Designing a nanobody against a Bacteroidota UDP-glucose 4-epimerase

The target epimerase: MNQIKITALAKDVVRQLQNRHGRLMFHISGGCCDGTQPQCYELGEFRLGEVDIKLGDVCDCAIYTTNDQLAFWKDTELTLDVSPGKGGGFSLEAPLGVRFIMKSSKCALNS

The starting nanobody: QVQLVESGGGLVQPGRSLRLSCAASGYTVSSYSTAWYRQAPGKQRELVASIYRSGYTYYADSVKGRFTISRDNGKNTVYLQMNSLKPEDTAVYYCNVHAGGYWGQGTQVTVSS

Co-folded model of the target and the binder:
């Protein structure tokens, strides 16, 4: 079971969101190397289906992905971080002016 | 099947008010975060307001203090009250459910003398 890491900045954002909304969860449905933005929901808001697989935990928040993405993520080191600027949606962090990002060792090809 | 139907748009003079409705079927509005977006001709679609499952609301700076998002669980409907309308509010307004990615067809709002 891979431990998902979190940066200090992302941990602070998660704590602020937990104070505002209660328990949280994350879901990743997009690809890795084109920039991956996990979506943050209140726990129970995203209805998990047959395609959804738990990838791991961070700050007591479950992170899910889809079964077609699981092979891509399972053999990589993952870090949850935040970036300035809003993403394309209204994920829970959007009002804070940031977006969650998932960093993967596979997607650090130029590092 | 999830459906979102927007209504309440129209042509109004600056300074007037409109209330948009997003009537939902196939899910319960109190269980999901809902947002209003708008798209003016030749522009990118932009977030206007959101109401999260927790009840927390967010407004874009351009509408803050003038627009109010709310929901009525009994009618399974999310509303956008738009006061003090300006010509720059002219757009097609869409409602959207975050967790499912569902969109309505949109309702036109035109603010013009």
């Amino acid at each position: 079971m891979n431990q998902i890491k979190i940066t200090a900045l992302a941990k602070d954002v998660v704590r602020q969101l937990q104070n505002r909304h209660g328990r949280l969860m994350f879901h990743i449905s997009g690809g890795c190397c084109d920039g991956t933005q996990p979506q943050c929901y209140e726990l129970g808001e995203f209805r998990l289906g047959e395609v959804d697989i738990k990838l791991g935990d961070v700050c007591d928040c479950a992170i899910y992905t889809t079964n077609d993405q699981l092979a891509f993520w399972k053999d990589t080191e993952l870090t949850l971080d935040v970036s300035p600027g809003k993403g394309g949606g209204f994920s829970l962090e959007a009002p804070l002016g940031v977006r969650f990002i998932m960093k993967s060792s596979k997607c650090a090809l130029n590092s | 099947q999830v459906q979102l139907v927007e209504s309440g748009g129209g042509l109004v003079q600056p300074g007037r008010s409109l209330r948009l409705s997003c009537a939902a079927s196939g899910y319960t509005v109190s269980s999901y975060s809902t947002a209003w977006y708008r798209q003016a001709p030749g522009k990118q679609r932009e977030l206007v307001a959101s109401i999260y499952r927790s009840g927390y609301t967010y407004y874009a700076d351009s509408v803050k203090g003038r627009f109010t998002i709310s929901r009525d669980n009994g009618k399974n409907t999310v509303y956008l009250q738009m006061n003090s309308l300006k010509p720059e509010d002219t757009a097609v307004y869409y409602c959207n459910v975050h967790a499912g990615g569902y969109w309505g067809q949109g309702t036109q709002v035109t603010v013009s003398s």

The site on the target combines helix residues R20, H21 and P95, strand residues Y41 and E42, and loop residues L43 to R47, K86 and F90 to L92. It offers both charged groups and nonpolar surfaces. Numbering is sequential along each chain and follows no antibody scheme.

At the start, the nanobody's CDR1 loop meets target E45, CDR2 reaches from target R20, H21 and E42 to F90 and P95, and CDR3 lies against target Y41, E45, F46 and F90. Several framework residues also touch target F90. Every structure and binding effect here is a prediction, and none is an experimental result. Each mutant is compared with the parent, meaning the best design so far.

1. The combination of T34S in CDR1, Y58F in CDR2 and A99L in CDR3 is computed to be favorable. Without its hydroxyl, binder residue 58 loses a hydrogen bond to target K86 but still rests on target P95. Residue 34 only grazes target F90 either way, and L99 gives up alanine's contacts with target Y41, E45 and F46. Elsewhere, binder H98 gains packing and a hydrogen bond with target E45, while binder Y32, Y37 and L47 lose their packing. These changes do not clearly explain the gain, and no single swap can take the credit. All three carry forward into the new parent.

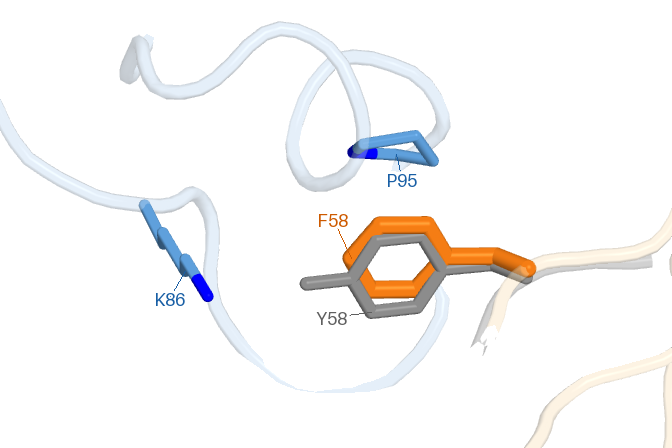
Y58F beside target K86 and P95, with the old side chain in gray, the new one in orange and target residues in blue. Here and below, any dashes link polar atoms that lie close in one sampled model; the description keeps to bonds found in a majority of the models.

2. L99S is disfavored by the calculation. Neither leucine nor the small, polar serine holds a steady contact with the target from this CDR3 position, and binder Y32 gains a hydrogen bond to target R47. The contacts leave the loss unexplained, and L99 stays.

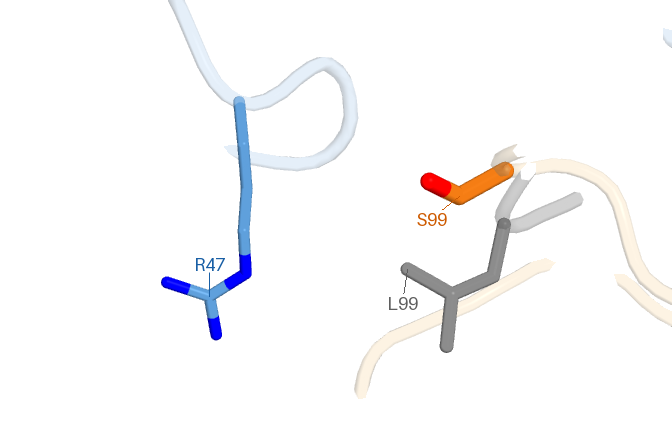
L99S, shown with target R47.

3. F58D is computed to be strongly unfavorable. The aspartate still touches target P95 and forms a salt bridge with target K86, while binder Y32 gains a hydrogen bond to target R47. A charge pair may be poor compensation for losing a broad ring against proline, especially given the cost of stripping water from a carboxylate.

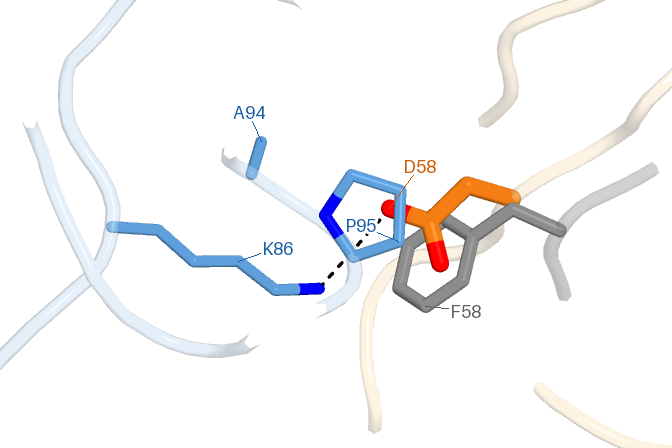
F58D with target K86, A94 and P95.

4. The calculation strongly disfavors S31G and S34W in CDR1 together with Y56E in CDR2. The mutant cannot be placed reliably on the target, so its contacts are unknown. In the parent, both serines are marginal to the interface, whereas Y56 hydrogen-bonds to target R20 and lies against target R20, H21 and P95. Losing that tyrosine is a plausible cause, but a bulky tryptophan or flexible glycine could also disturb CDR1.

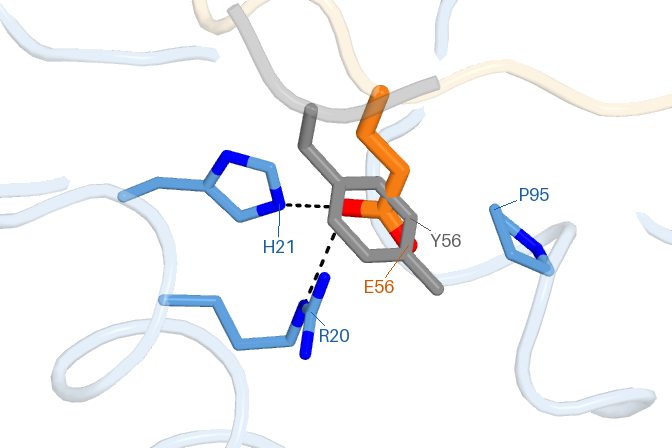
Y56E with target R20, H21 and P95.

5. H98Q, in CDR3, is favored by the calculation. Glutamine keeps histidine's contacts with target Y41, E45 and F90, although the hydrogen bond to E45 disappears. Its flexible chain may fit this space more comfortably than a rigid ring, but the contacts alone do not show why it helps. This mutant becomes the parent.

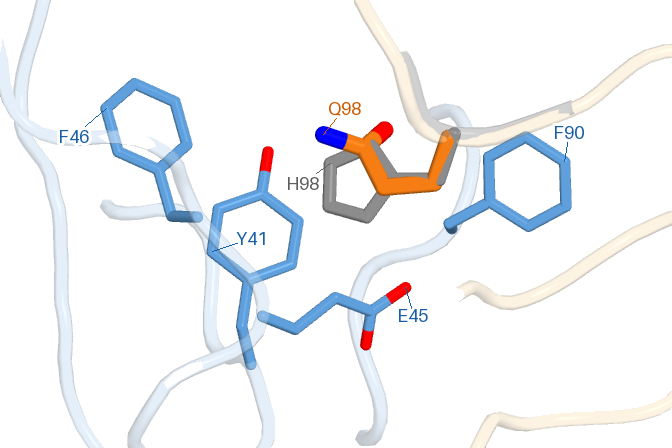
H98Q among target Y41, E45, F46 and F90.

6. Q98G comes out strongly unfavorable in the calculation. Where glutamine lies against target Y41, E45 and F90, glycine only brushes F90. Removing the side chain probably leaves a gap and loosens CDR3, and a new hydrogen bond from binder Y32 to target R47 does not make up the loss.

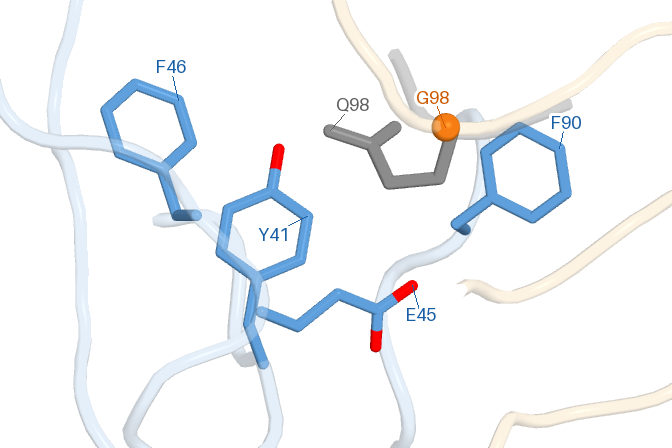
Q98G among target Y41, E45, F46 and F90.

7. F58I is strongly disfavored by the calculation. Isoleucine still reaches target P95, but nearby binder Y56 no longer does, while binder R53 gains a salt bridge to target E42. A branched side chain seems a poor substitute for a flat ring here, even though both are hydrophobic.

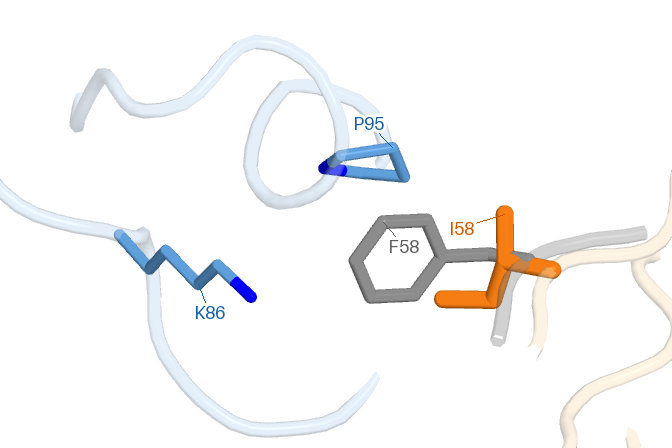
F58I beside target K86 and P95.

8. For F58N, the computed effect is unfavorable. Asparagine keeps the contact with target P95, adds target A94 and hydrogen-bonds to target K86. Binder Y52, R53 and Y59 gain polar contacts too, but binder Y56 loses its hydrogen bond to target R20 and its contact with P95. The new polar links may partly offset the missing ring, which would explain a milder loss than with isoleucine.

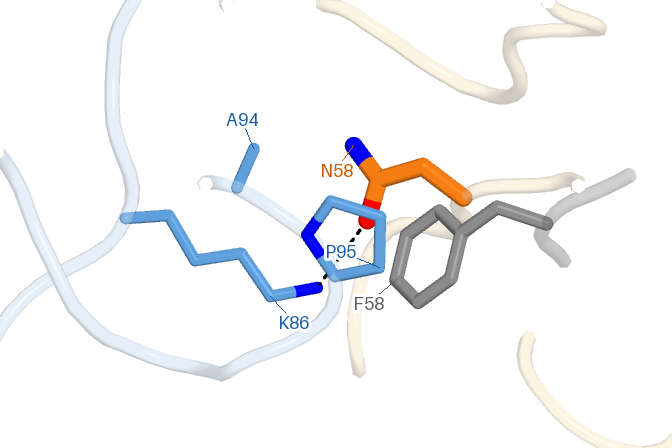
F58N with target K86, A94 and P95.

9. Y52R, in CDR2, is computed to be highly unfavorable. The parent's tyrosine nestles among target H21, F90, L92 and P95, while the mutant has no dependable binding arrangement. This largely nonpolar patch probably suits an aromatic ring much better than a long, charged side chain.

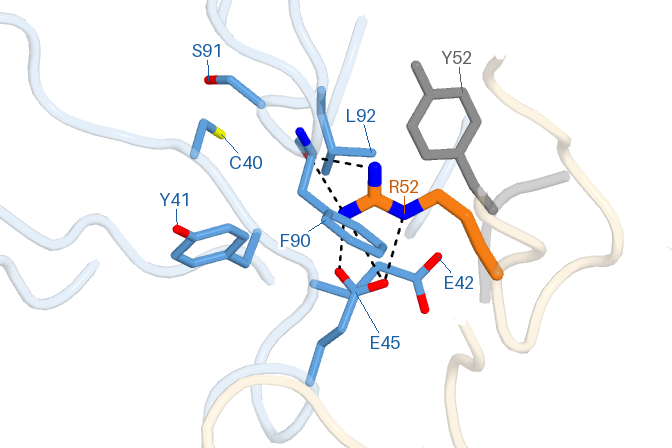
Y52R with target residues including Y41, E42, E45, F90 and L92.

10. N96T is computed to be roughly neutral. Both asparagine and threonine touch target F90 from the base of CDR3, suggesting that either small polar residue can serve. The parent keeps N96.

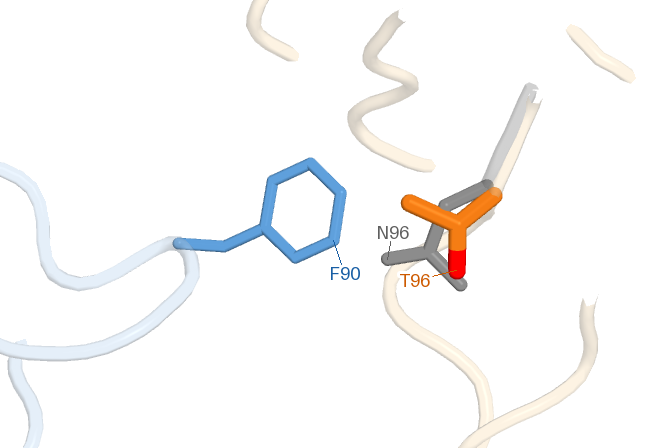
N96T beside target F90.

11. Together, Y52F, F58W and L99K are strongly disfavored by the calculation. Binder F52 retains target F90, L92 and P95 but loses H21. The larger W58 touches target A94 as well as P95, and K99 lacks the contact that leucine makes with target R47 in this parent. Binder Y56 also comes away from target P95, while binder R53 gains a salt bridge to target E42. Keeping 52 and 58 aromatic is not enough in this combination, though the blame cannot be assigned to one swap.

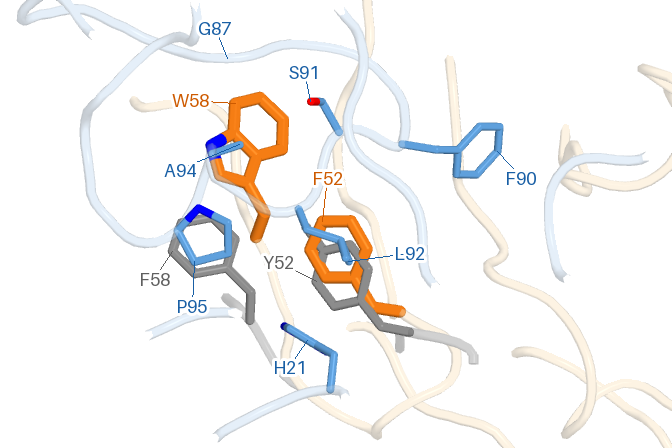
Y52F and F58W with target residues including H21, F90, L92, A94 and P95.

12. The calculation disfavors S54A in CDR2. Serine sits against target H21 and hydrogen-bonds to it, while its backbone bonds to target E42. Alanine only skims these residues and target R20, and binder Y56 loses its bond to R20 and its contact with target P95. Binder Y52, R53 and F58 pick up contacts, but the serine hydroxyl appears more useful, perhaps because it positions the loop.

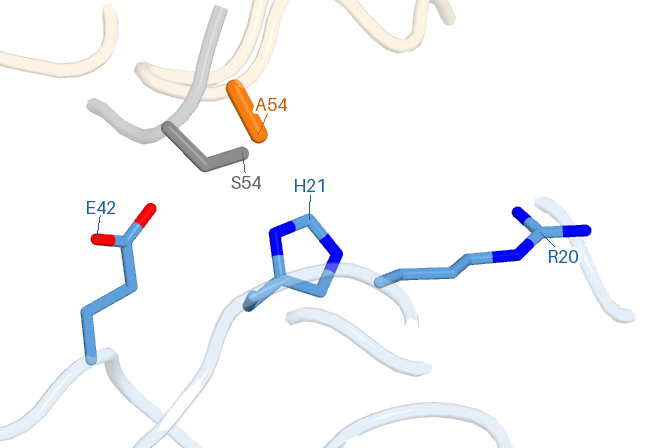
S54A with target R20, H21 and E42.

13. Q98V is computed to be unfavorable. Valine touches target Y41, E45 and F90 just as glutamine does, so the visible changes lie elsewhere. Binder R53 trades contact with target E45 for a salt bridge to E42, binder F58 adds target K86 and A94, and binder Y56 loses its bond to target R20 and its contact with P95. The shorter, branched side chain may shift how the nanobody sits.

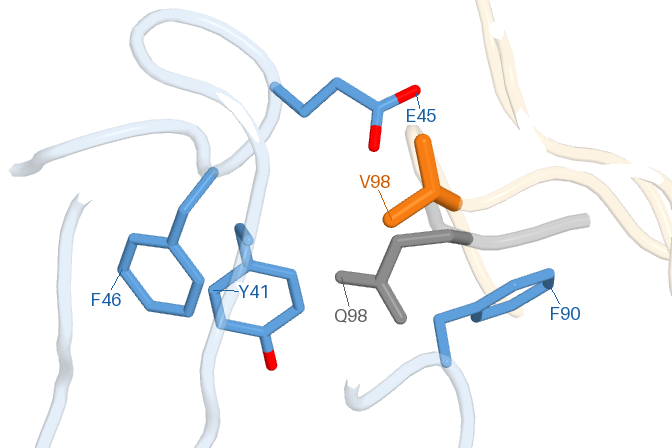
Q98V among target Y41, E45, F46 and F90.

14. With F58L, the computed result is strongly unfavorable. Leucine touches target A94 as well as P95, and binder Y52 and R53 gain polar contacts, but binder S54 no longer rests against target H21. The contacts do not readily explain so large a loss, although it fits a preference for phenylalanine's flat shape.

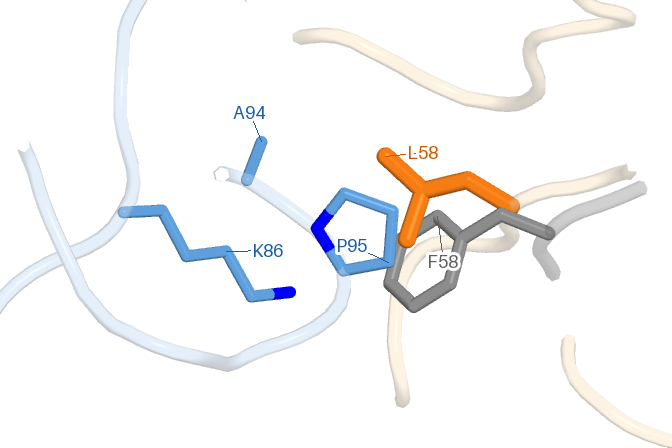
F58L with target K86, A94 and P95.

15. R53H, in CDR2, is heavily disfavored by the calculation. Arginine lies along target E42 and E45 and hydrogen-bonds to the backbone of target G44, whereas the histidine mutant yields no trustworthy pose. Being shorter and mostly uncharged, histidine probably cannot match arginine's reach or its fit to this acidic patch.

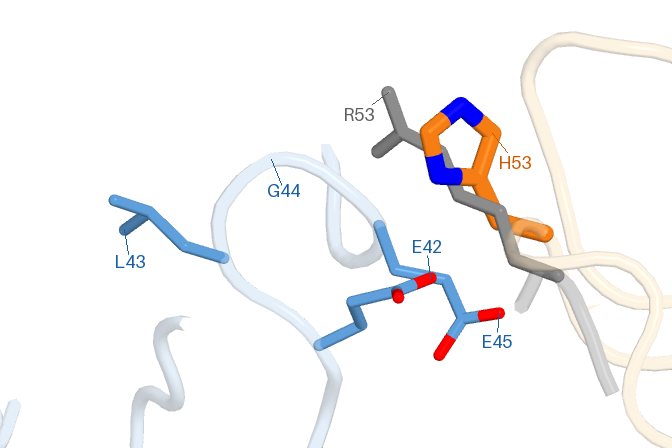
R53H beside target E42, L43, G44 and E45.

16. The triple swap R53I, Y56A and V97E is computed to be very unfavorable. Its placement is too uncertain to assign contacts. It removes the arginine that meets target E42 and E45 and the ring that covers target R20, H21 and P95. It also puts a charge at a CDR3 position that scarcely reaches target F90. Any of these could contribute.

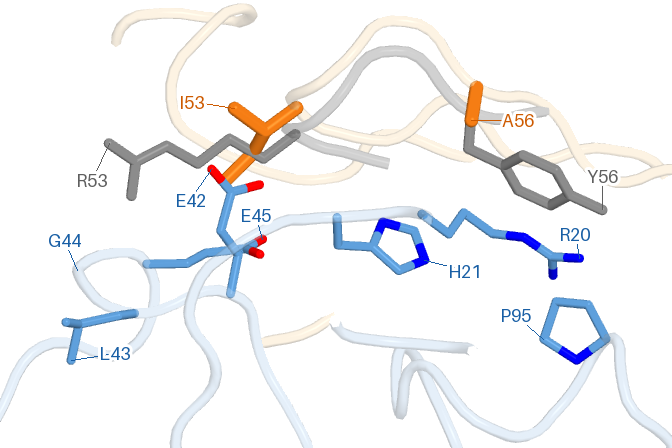
R53I and Y56A overlaid on the parent's pose, with target residues including R20, H21, E42, E45 and P95.

17. The calculation strongly disfavors F58V. Valine keeps a contact with target P95, but binder Y56 loses its own, as it does with isoleucine at 58. Binder Y32 gains a contact with target E45. The phenylalanine ring may both cover the proline and help support Y56.

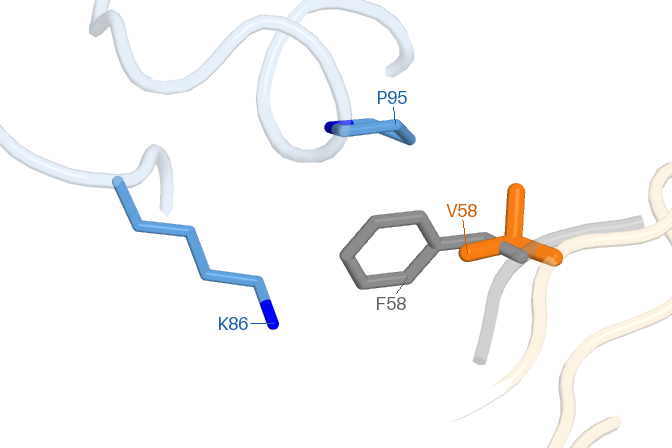
F58V beside target K86 and P95.

18. S33L, S54Y and Y56M together are computed to be strongly unfavorable. In the parent, S33 in CDR1 hydrogen-bonds to target E45, S54 to target H21 and Y56 to target R20. No reliable complex emerges for the mutant. Larger residues may crowd the two serine sites, and methionine lacks tyrosine's ring and hydroxyl, but these effects cannot be separated.

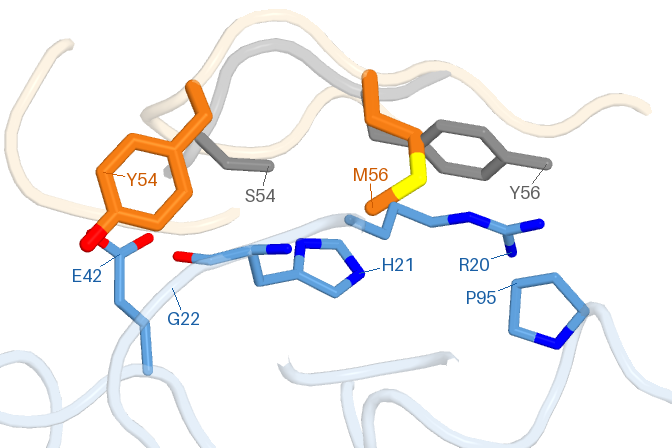
S54Y and Y56M overlaid on the parent's pose, with target R20, H21, G22, E42 and P95.

The best design overall is mutant 5, which carries T34S, Y58F, H98Q and A99L. The calculation favors it by a wide margin over the start, with moderate confidence in its predicted interface.

Its sequence: QVQLVESGGGLVQPGRSLRLSCAASGYTVSSYSSAWYRQAPGKQRELVASIYRSGYTFYADSVKGRFTISRDNGKNTVYLQMNSLKPEDTAVYYCNVQLGGYWGQGTQVTVSS

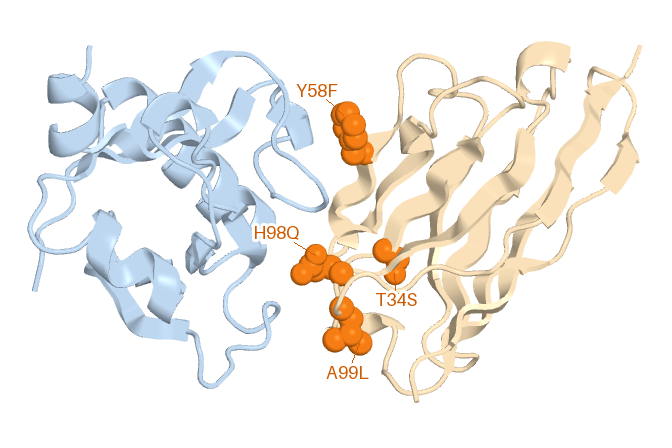
The whole final complex, with the target in pale blue, the binder in pale orange and side chains that differ from the start as orange spheres.

For this target, the predictions favor an interface carried largely by CDR2. They prefer aromatic rings around target P95: binder Y52, which also meets target H21, F90 and L92, and binder F58. Binder Y56 links that patch to target R20, though it is only ever swapped in combination. Binder position 53 appears to want a long, positive side chain beside target E42 and E45, and position 54 a small hydroxyl for target H21.

Outside CDR2, the predictions favor glutamine at binder position 98 against target Y41, E45 and F90, and leucine over serine at 99. Position 96 accepts asparagine or threonine. Binder S33 hydrogen-bonds to target E45, but its contribution is not isolated.

The predictions argue against aliphatic or small polar residues at binder position 58, arginine at 52, histidine at 53, and trimming the side chain at 54 or 98. They also caution against giving up a well-fitting ring for an extra salt bridge or hydrogen bond, since several disfavored mutants gain exactly those contacts.